Q: The target is a DUF1795 domain-containing protein from Cyanobacteriota, with this sequence: MNAPSNWNTYRNPRYSFEFPYPSNWQALPMPENLDGQVFRDPQNPTLEIRGWAKLLETAVSPTTGVNSSSLETQSPTSKGDEIALSQQQNFTTNQGFRGKMQVEIGTQISSMKLTLSQGQVVYNWQGQSQSENFADYYRFFYEIASQYRIPTPEDN

The starting design is an 84-residue minibinder: NRRERKIRRLKIILEGIDIMLYLAIKELAKVKKSKGEGMSEEEREELKEELTEQIYALFEFLPEVMRELKEEEEKLKEEERRRR

Predicted starting complex, target first:
């Protein structure tokens, strides 16, 4: 995986989180009007990074499946995969904020996801690629996740 | 000196972690795509679980090694600066 020398920084206008992305990647809107941004490699459209944030109340969704609550109510099939899901790991960004990191190796798509909470805001970042190529990208994803920034208390 | 040797050792360890992650991730992706290629479904599931655990264990070690390497490199820079 080549680390390009030309980087931009995305800064979210509402929640002020930031992360770097390669300057030649295409910016795309988040699905479901989530507040954030997707960046995709135009030469490899399966290679994406994205960041978004929302209020904790929205993350705890009363009945919808936005926070995967419907998966919990409907997923006895997670018996073997429940062991894998319990392997979320403590992660600390370069800024010093503690969160959780989860790597998922899927049949077609694999991903690395970072989740941080501060106050009433839940911040998310995710890198994903084809599973057969994820071995080439996990360090790239890890290094971007490490550079993820959230606002300091003074910024709030 | 001792710090330089420690830095070289940490870099070797990091490279080893990277190689093991690369191989385990590729093998897991391959096993998840294969269907009964000379392996029982029970053996296949056991292998998927073992590879998954190996991958997560390596990701647990990775940040520790990277942090320690960064710290030792910073200390080396400070030592060189103080000799001026």
């Amino acid at each position: 995986m080549n680390a390009p020398s030309n980087w931009n920084t995305y800064r979210n206008p509402r929640y002020s989180f930031e992360f770097p992305y390669p300057s030649n990647w295409q910016a795309l809107p988040m699905p479901e009007n989530l507040d954030g941004q997707v960046f995709r490699d135009p030469q490899n459209p399966t290679l994406e990074i994205r960041g978004w944030a929302k209020l904790l109340e929205t993350a705890v969704s009363p009945t919808t499946g936005v926070n995967s609550s419907s998966l919990e109510t409907q997923s006895p099939t997670s018996k073997g995969d429940e062991i894998a899901l319990s392997q979320q790991q403590n992660f600390t960004t370069n800024q010093g904020f503690r969160g959780k990191m989860q790597v998922e190796i899927g049949t077609q798509i694999s991903s690395m996801k970072l989740t941080l909470s501060q106050g009433q805001v839940v911040y998310n970042w995710q890198g994903q690629s084809q599973s057969e190529n994820f071995a080439d990208y996990y360090r790239f994803f890890y290094e971007i996740a490490s550079q993820y920034r959230i606002p300091t208390p003074e910024d709030n | 000196n001792r710090r330089e040797r420690k830095i070289r050792r940490l870099k070797i360890i990091l490279e080893g972690i990277d190689i093991m992650l690369y191989l385990a991730i590729k093998e897991l992706a391959k096993v998840k795509k294969s269907k009964g290629e000379g392996m029982s479904e029970e053996e296949r599931e056991e292998l998927k679980e073992e590879l998954t655990e190996q991958i997560y264990a390596l990701f647990e070690f990775l940040p520790e090694v990277m942090r320690e390497l960064k710290e030792e490199e910073e200390k080396l820079k400070e030592e060189e600066r103080r000799r001026r």

Where do they meet?

A: Binder helix 1 lies against a target helix carrying A135, Y138 and R139, and reaches target I105 and E132. Binder helix 2 covers target Q87, Q89, V103, M112 and Y142. All structures and binding outcomes here are computed predictions, not measurements.

Q: The first round combines D18E, E60H and P63K. Binder D18 hydrogen-bonds to target Y138 and forms a salt bridge with R139, while binder E60 and P63 graze target Q89 and Y142, respectively. Does the set help, hurt or do neither?

A: It hurts predicted binding badly. E18 keeps only a faint contact with target R139, H60 still grazes target Q89, and K63 meets target Y142 and hydrogen-bonds to the N90 backbone. The longer acid may misfit the aspartate's polar network, though no mutation is isolated here.

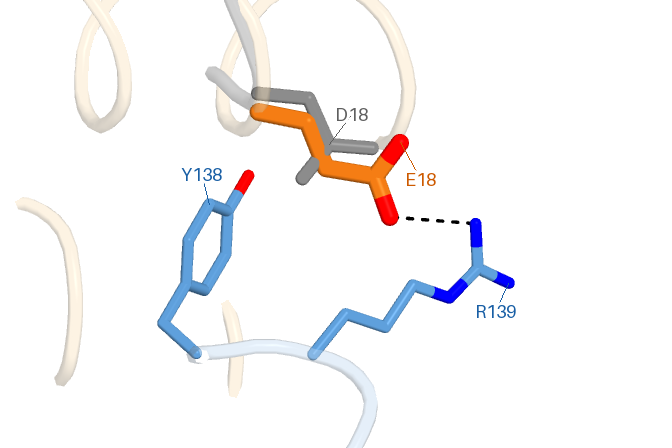
D18E beside target Y138 and R139, with the old side chain gray, the new one orange and target residues blue. In every panel, a dashed line is a polar contact in that particular model; only those that persist from model to model count as bonds in the text.

Q: Binder I25 rests against target I105, F134, A135 and Y138, and binder M66 against target Y142. Which way, if any, would D18I, I25A and M66E move binding?

A: Far downward in the prediction, with no reliable pose. Removing both a polar anchor and a central hydrophobic side chain probably leaves too little to hold helix 1.

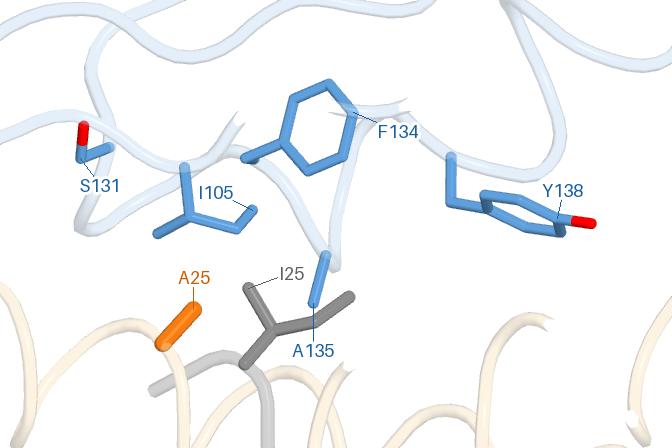
I25A among target I105, F134, A135 and Y138.

Q: L28, on binder helix 1, touches target I105. Does L28I reduce binding?

A: Yes, predicted binding falls steeply, and the binder cannot be placed with confidence. Isoleucine is the same size but branches nearer the backbone, so shape seems to matter here.

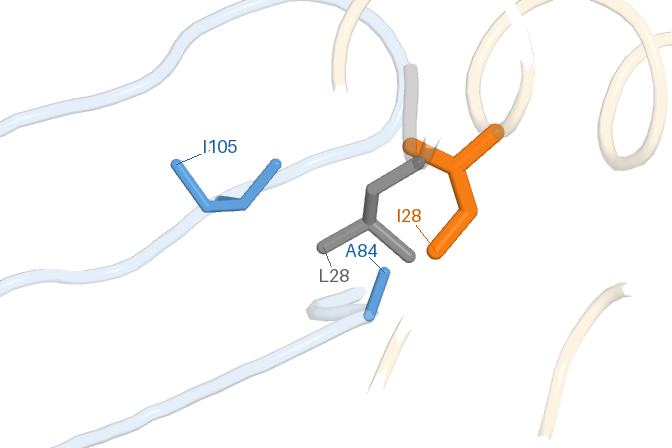
L28I near target A84 and I105.

Q: F59, on binder helix 2, sits against target V103, M112 and Y138. If the baseline acquires F59Y, where does binding go?

A: Downward, the prediction suggests. Y59 contacts target Y138 and Y142 but leaves V103 and M112, and binder K26 loses its hydrogen bond to the target E132 backbone. The added hydroxyl may suit that greasy patch poorly.

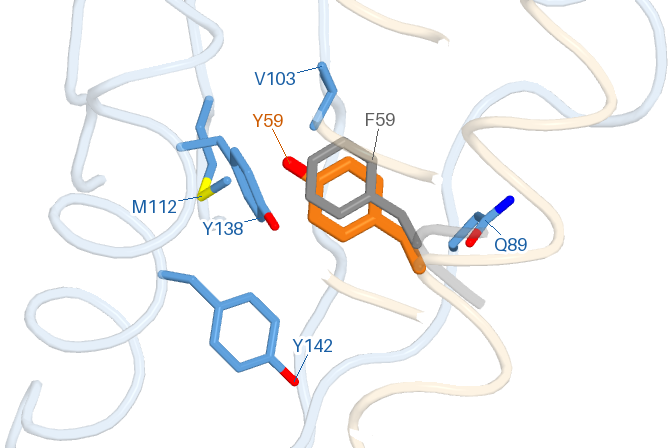
F59Y with target V103, M112, Y138 and Y142.

Q: Binder K32 lies against target I105 and G106 and hydrogen-bonds to the I105 backbone, while binder L62 touches target Y142. Could K32W, F59V and L62M boost affinity?

A: No, they are expected to reduce it. W32 moves to target E82, A84 and T107, V59 meets target Q87, Q89 and Y138, and M62 stays on target Y142. Binder D18 and K26 lose hydrogen bonds, which the new packing perhaps cannot repay.

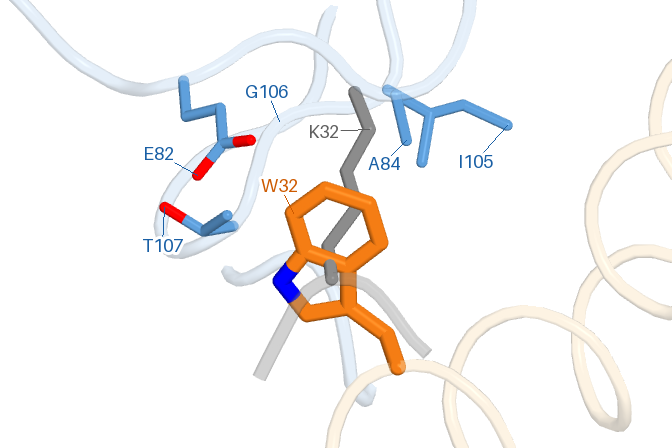
K32W with target E82, A84, I105, G106 and T107.

Q: Binder Y56 touches target Q87 and V103, with hydrogen bonds to Q89 and the V103 backbone. Binder E74 has no steady partner. How do D18N, Y56F and E74R rate?

A: They hurt greatly in the prediction, and no dependable pose emerges. Asparagine cannot form the salt bridge to target R139, which is a plausible cause, but the three effects cannot be separated.

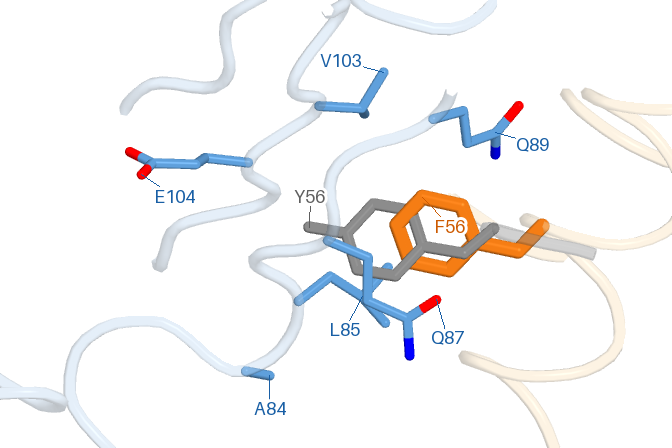
Y56F near target Q87, Q89 and V103.

Q: Binder R67, on helix 2, makes no lasting contact. In what direction would D18N, F59V and R67F move binding?

A: Sharply downward, as modelled. Neither N18 nor F67 holds the target, and V59 retains only target V103. The pose shifts, taking binder I25 off target A135 and Y138. Weakening two anchors together may let the binder slide.

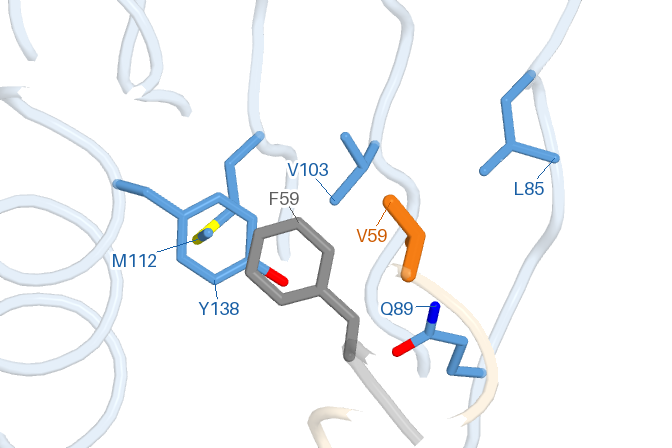
F59V with target V103, M112 and Y138.

Q: I25A, Y56W and F59L alter the binder side chains covering target V103 and Y138. Do they reduce binding?

A: Yes, predicted binding drops a long way, and the pose is too uncertain to read contacts from. A larger ring at 56 presumably cannot make up for smaller side chains at 25 and 59.

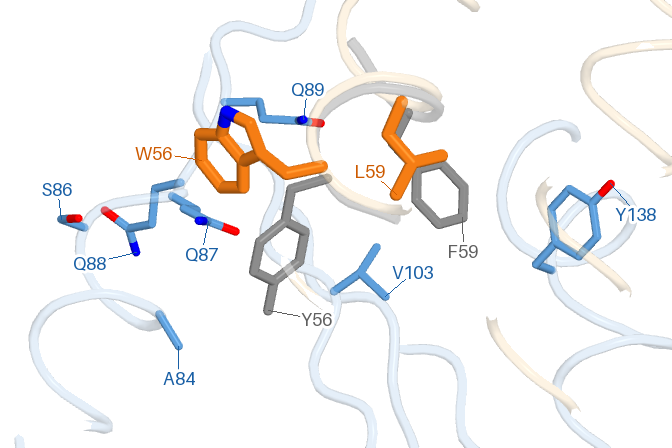
Y56W and F59L, laid onto the baseline's pose, near target Q87, Q89, V103 and Y138.

Q: Suppose the baseline takes Y56T alone, giving up the ring that touches target Q87 and V103. Which way does binding move?

A: Probably nowhere: the prediction is about level, and the starting design remains the baseline. T56 only skims target S86, Q87 and Q89, suggesting that the tyrosine's contacts bring little net benefit.

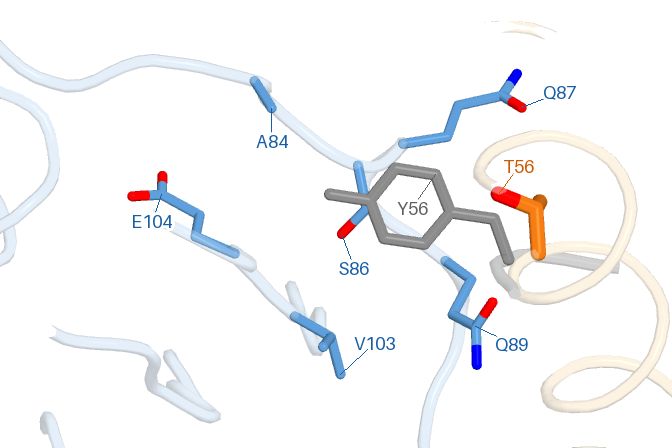
Y56T beside target S86, Q87, Q89 and V103.

Q: Binder L14, on helix 1, grazes target R139. Could L14I boost affinity together with Y56F, beside target Q87, and M66S, beside target Y142?

A: Yes, predicted binding improves, and all three enter the baseline. F56 lies against target Q87 and Q89, keeping the backbone hydrogen bond to Q89, and binder T52 gains target A84. I14 and S66 have no steady partners. The ring may settle better without its hydroxyl, but the credit belongs to the set.

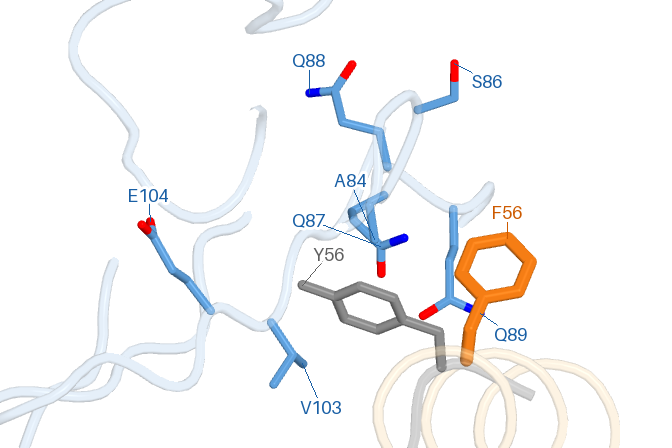
Y56F with target A84, Q87, Q89 and V103.

Q: How does F56M rate, replacing that ring on target Q87 and Q89?

A: It hurts modelled binding. M56 keeps the backbone hydrogen bond but lies along target L85, S86 and Q87, and binder T52 loses target A84. A flexible chain may fit this surface less well than phenylalanine does.

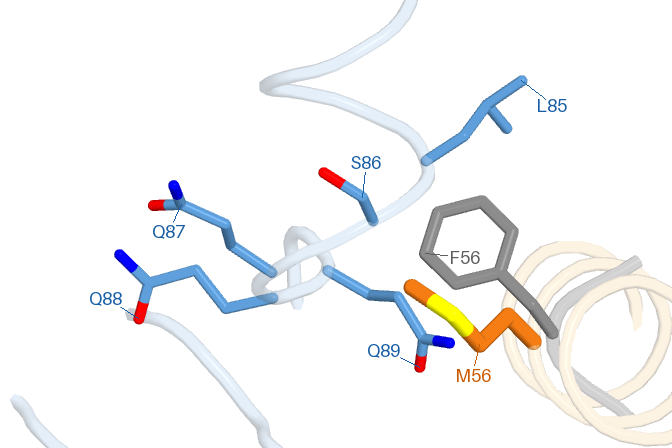
F56M beside target L85, S86, Q87 and Q89.

Q: Y22, on binder helix 1, covers target A135. Where, if anywhere, would Y22N move binding?

A: Far downward, by prediction. N22 gains a hydrogen bond to the target A135 backbone, but that apparently cannot replace the surface a broad ring buries.

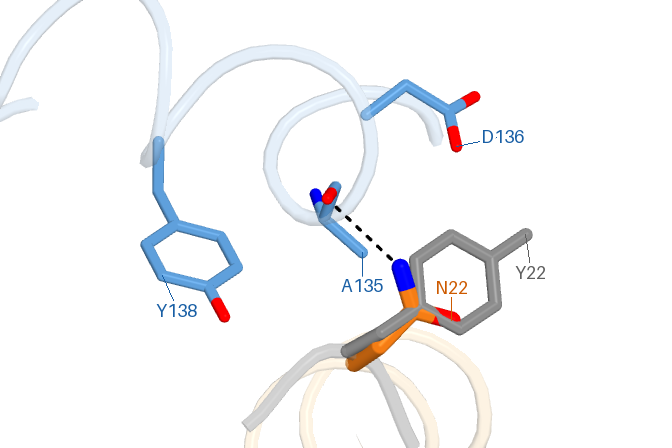
Y22N near target A135, D136 and Y138.

Q: Binder A29 touches S131 in a target loop. Does combining Y22N, A29L and F56V reduce binding?

A: Yes, the computed loss is large. L29 reaches target S131 and E132, while N22 and V56 make only glancing contacts. Y22N is so costly alone that this round says little about the other two.

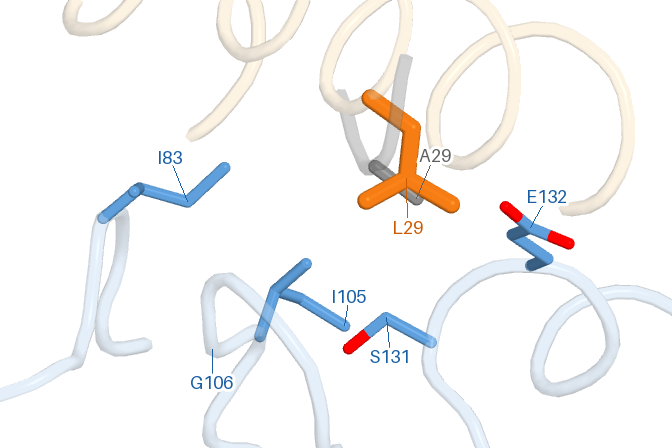
A29L with target I105, S131 and E132.

Q: Binder K33 forms a salt bridge with target E132. If the baseline acquires K33R along with A29F, by target S131, and P63I, by target Y142, where does binding go?

A: Downward, as predicted. F29 touches target S131 and E132, R33 loses the salt bridge, and I63 meets target Q89. Binder I25 also leaves target Y138, and binder L62 leaves target Y142, so the added bulk may disturb the central packing.

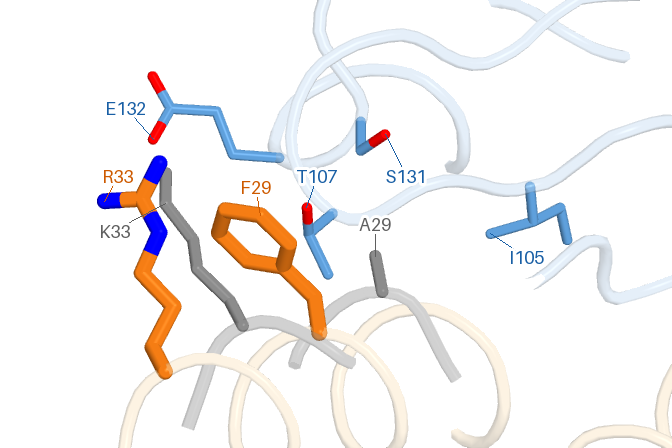
A29F and K33R near target S131 and E132.

Q: Binder S34, in a loop, and K77, on helix 2, have no steady partners, whereas F56 covers target Q87 and Q89. Could S34G, F56P and K77A boost affinity?

A: No, expected affinity falls. P56 keeps only target Q89, and the other two stay out of contact. Proline removes the ring and can strain a helix, making it the likeliest cause, though it is not tested alone.

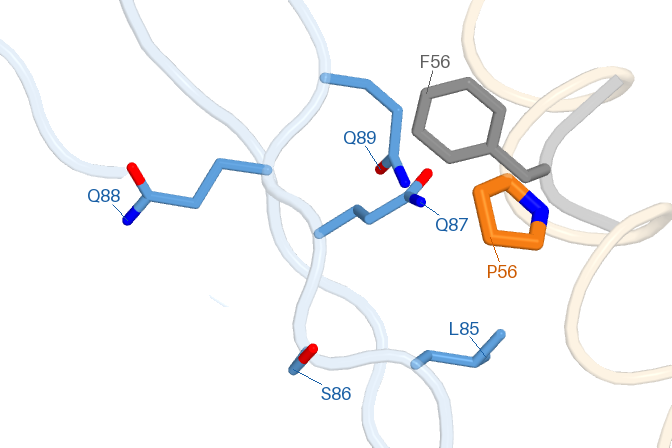
F56P beside target Q87, Q88 and Q89.

Q: L21, on binder helix 1, leans on target Y138. Is L21I helpful, harmful or neutral?

A: Very harmful to predicted binding. I21 still touches target Y138, and binder A29 loses target S131. Those contacts hardly explain so large a drop.

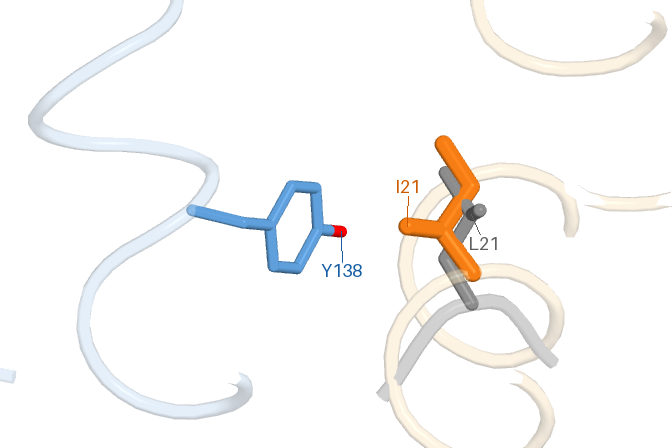
L21I next to target Y138.

Q: L62, on binder helix 2, rests on target Y142. In what direction would L62S move binding?

A: Steeply downward in the model. S62 merely brushes target R139, and target Y138 loses both its hydrogen bonds with binder D18 and its contact with binder I25. The leucine seems to brace the interface beyond its own partner.

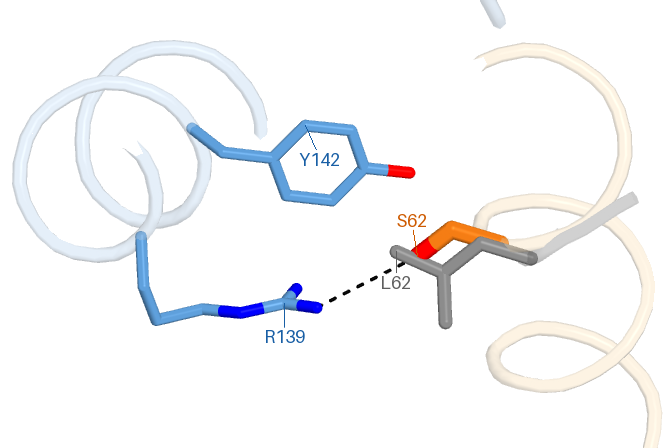
L62S with target R139 and Y142.

Q: P63, within binder helix 2, only grazes target Y142. Does P63H reduce binding?

A: No, it greatly increases predicted binding and joins the baseline. H63 lies against target F91 and hydrogen-bonds to the T92 backbone, although binder T52 loses target A84. Histidine probably suits this strand by offering both a flat ring and a polar group. Removing proline may also relax the helix, but the lysine and isoleucine variants, each with other mutations, show no gain.

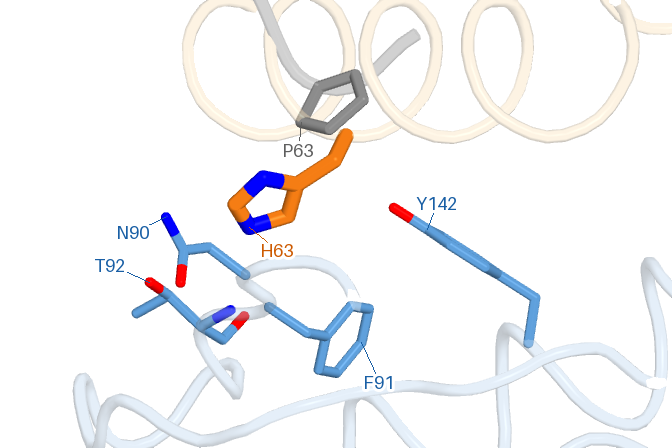
P63H with target N90, F91, T92 and Y142.

Q: Which design comes out best overall?

A: The one carrying L14I, Y56F, P63H and M66S, which is predicted to bind far better than the start, with a confidently modelled interface: NRRERKIRRLKIIIEGIDIMLYLAIKELAKVKKSKGEGMSEEEREELKEELTEQIFALFEFLHEVSRELKEEEEKLKEEERRRR

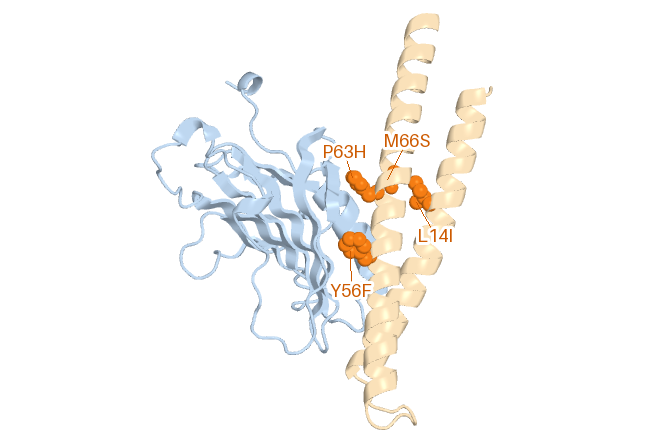
The final complex, with the target pale blue, the binder pale orange and side chains that differ from the start as orange spheres.

Q: What does this target want from a binder?

A: On binder helix 1, the predictions favor an aspartate at 18 for target Y138 and R139, followed by hydrophobic L21, Y22, I25 and L28 over target Y138, A135, F134 and I105. The best design also keeps a small A29 and lysines at 26, 32 and 33, which make polar contacts with target E132 and the I105 backbone, though none of these four is tested alone.

On binder helix 2, they favor F59 on target V103 and M112, L62 on target Y142, and histidine at 63 for target F91 and T92. Position 56 is more forgiving, since threonine can replace tyrosine, but phenylalanine does better there than methionine.

The predictions argue against isoleucine at 21 or 28, small polar residues at 22 or 62, and a hydroxyl on the ring at 59. Every round that replaces D18 or shrinks I25 also fares much worse, although always alongside other mutations.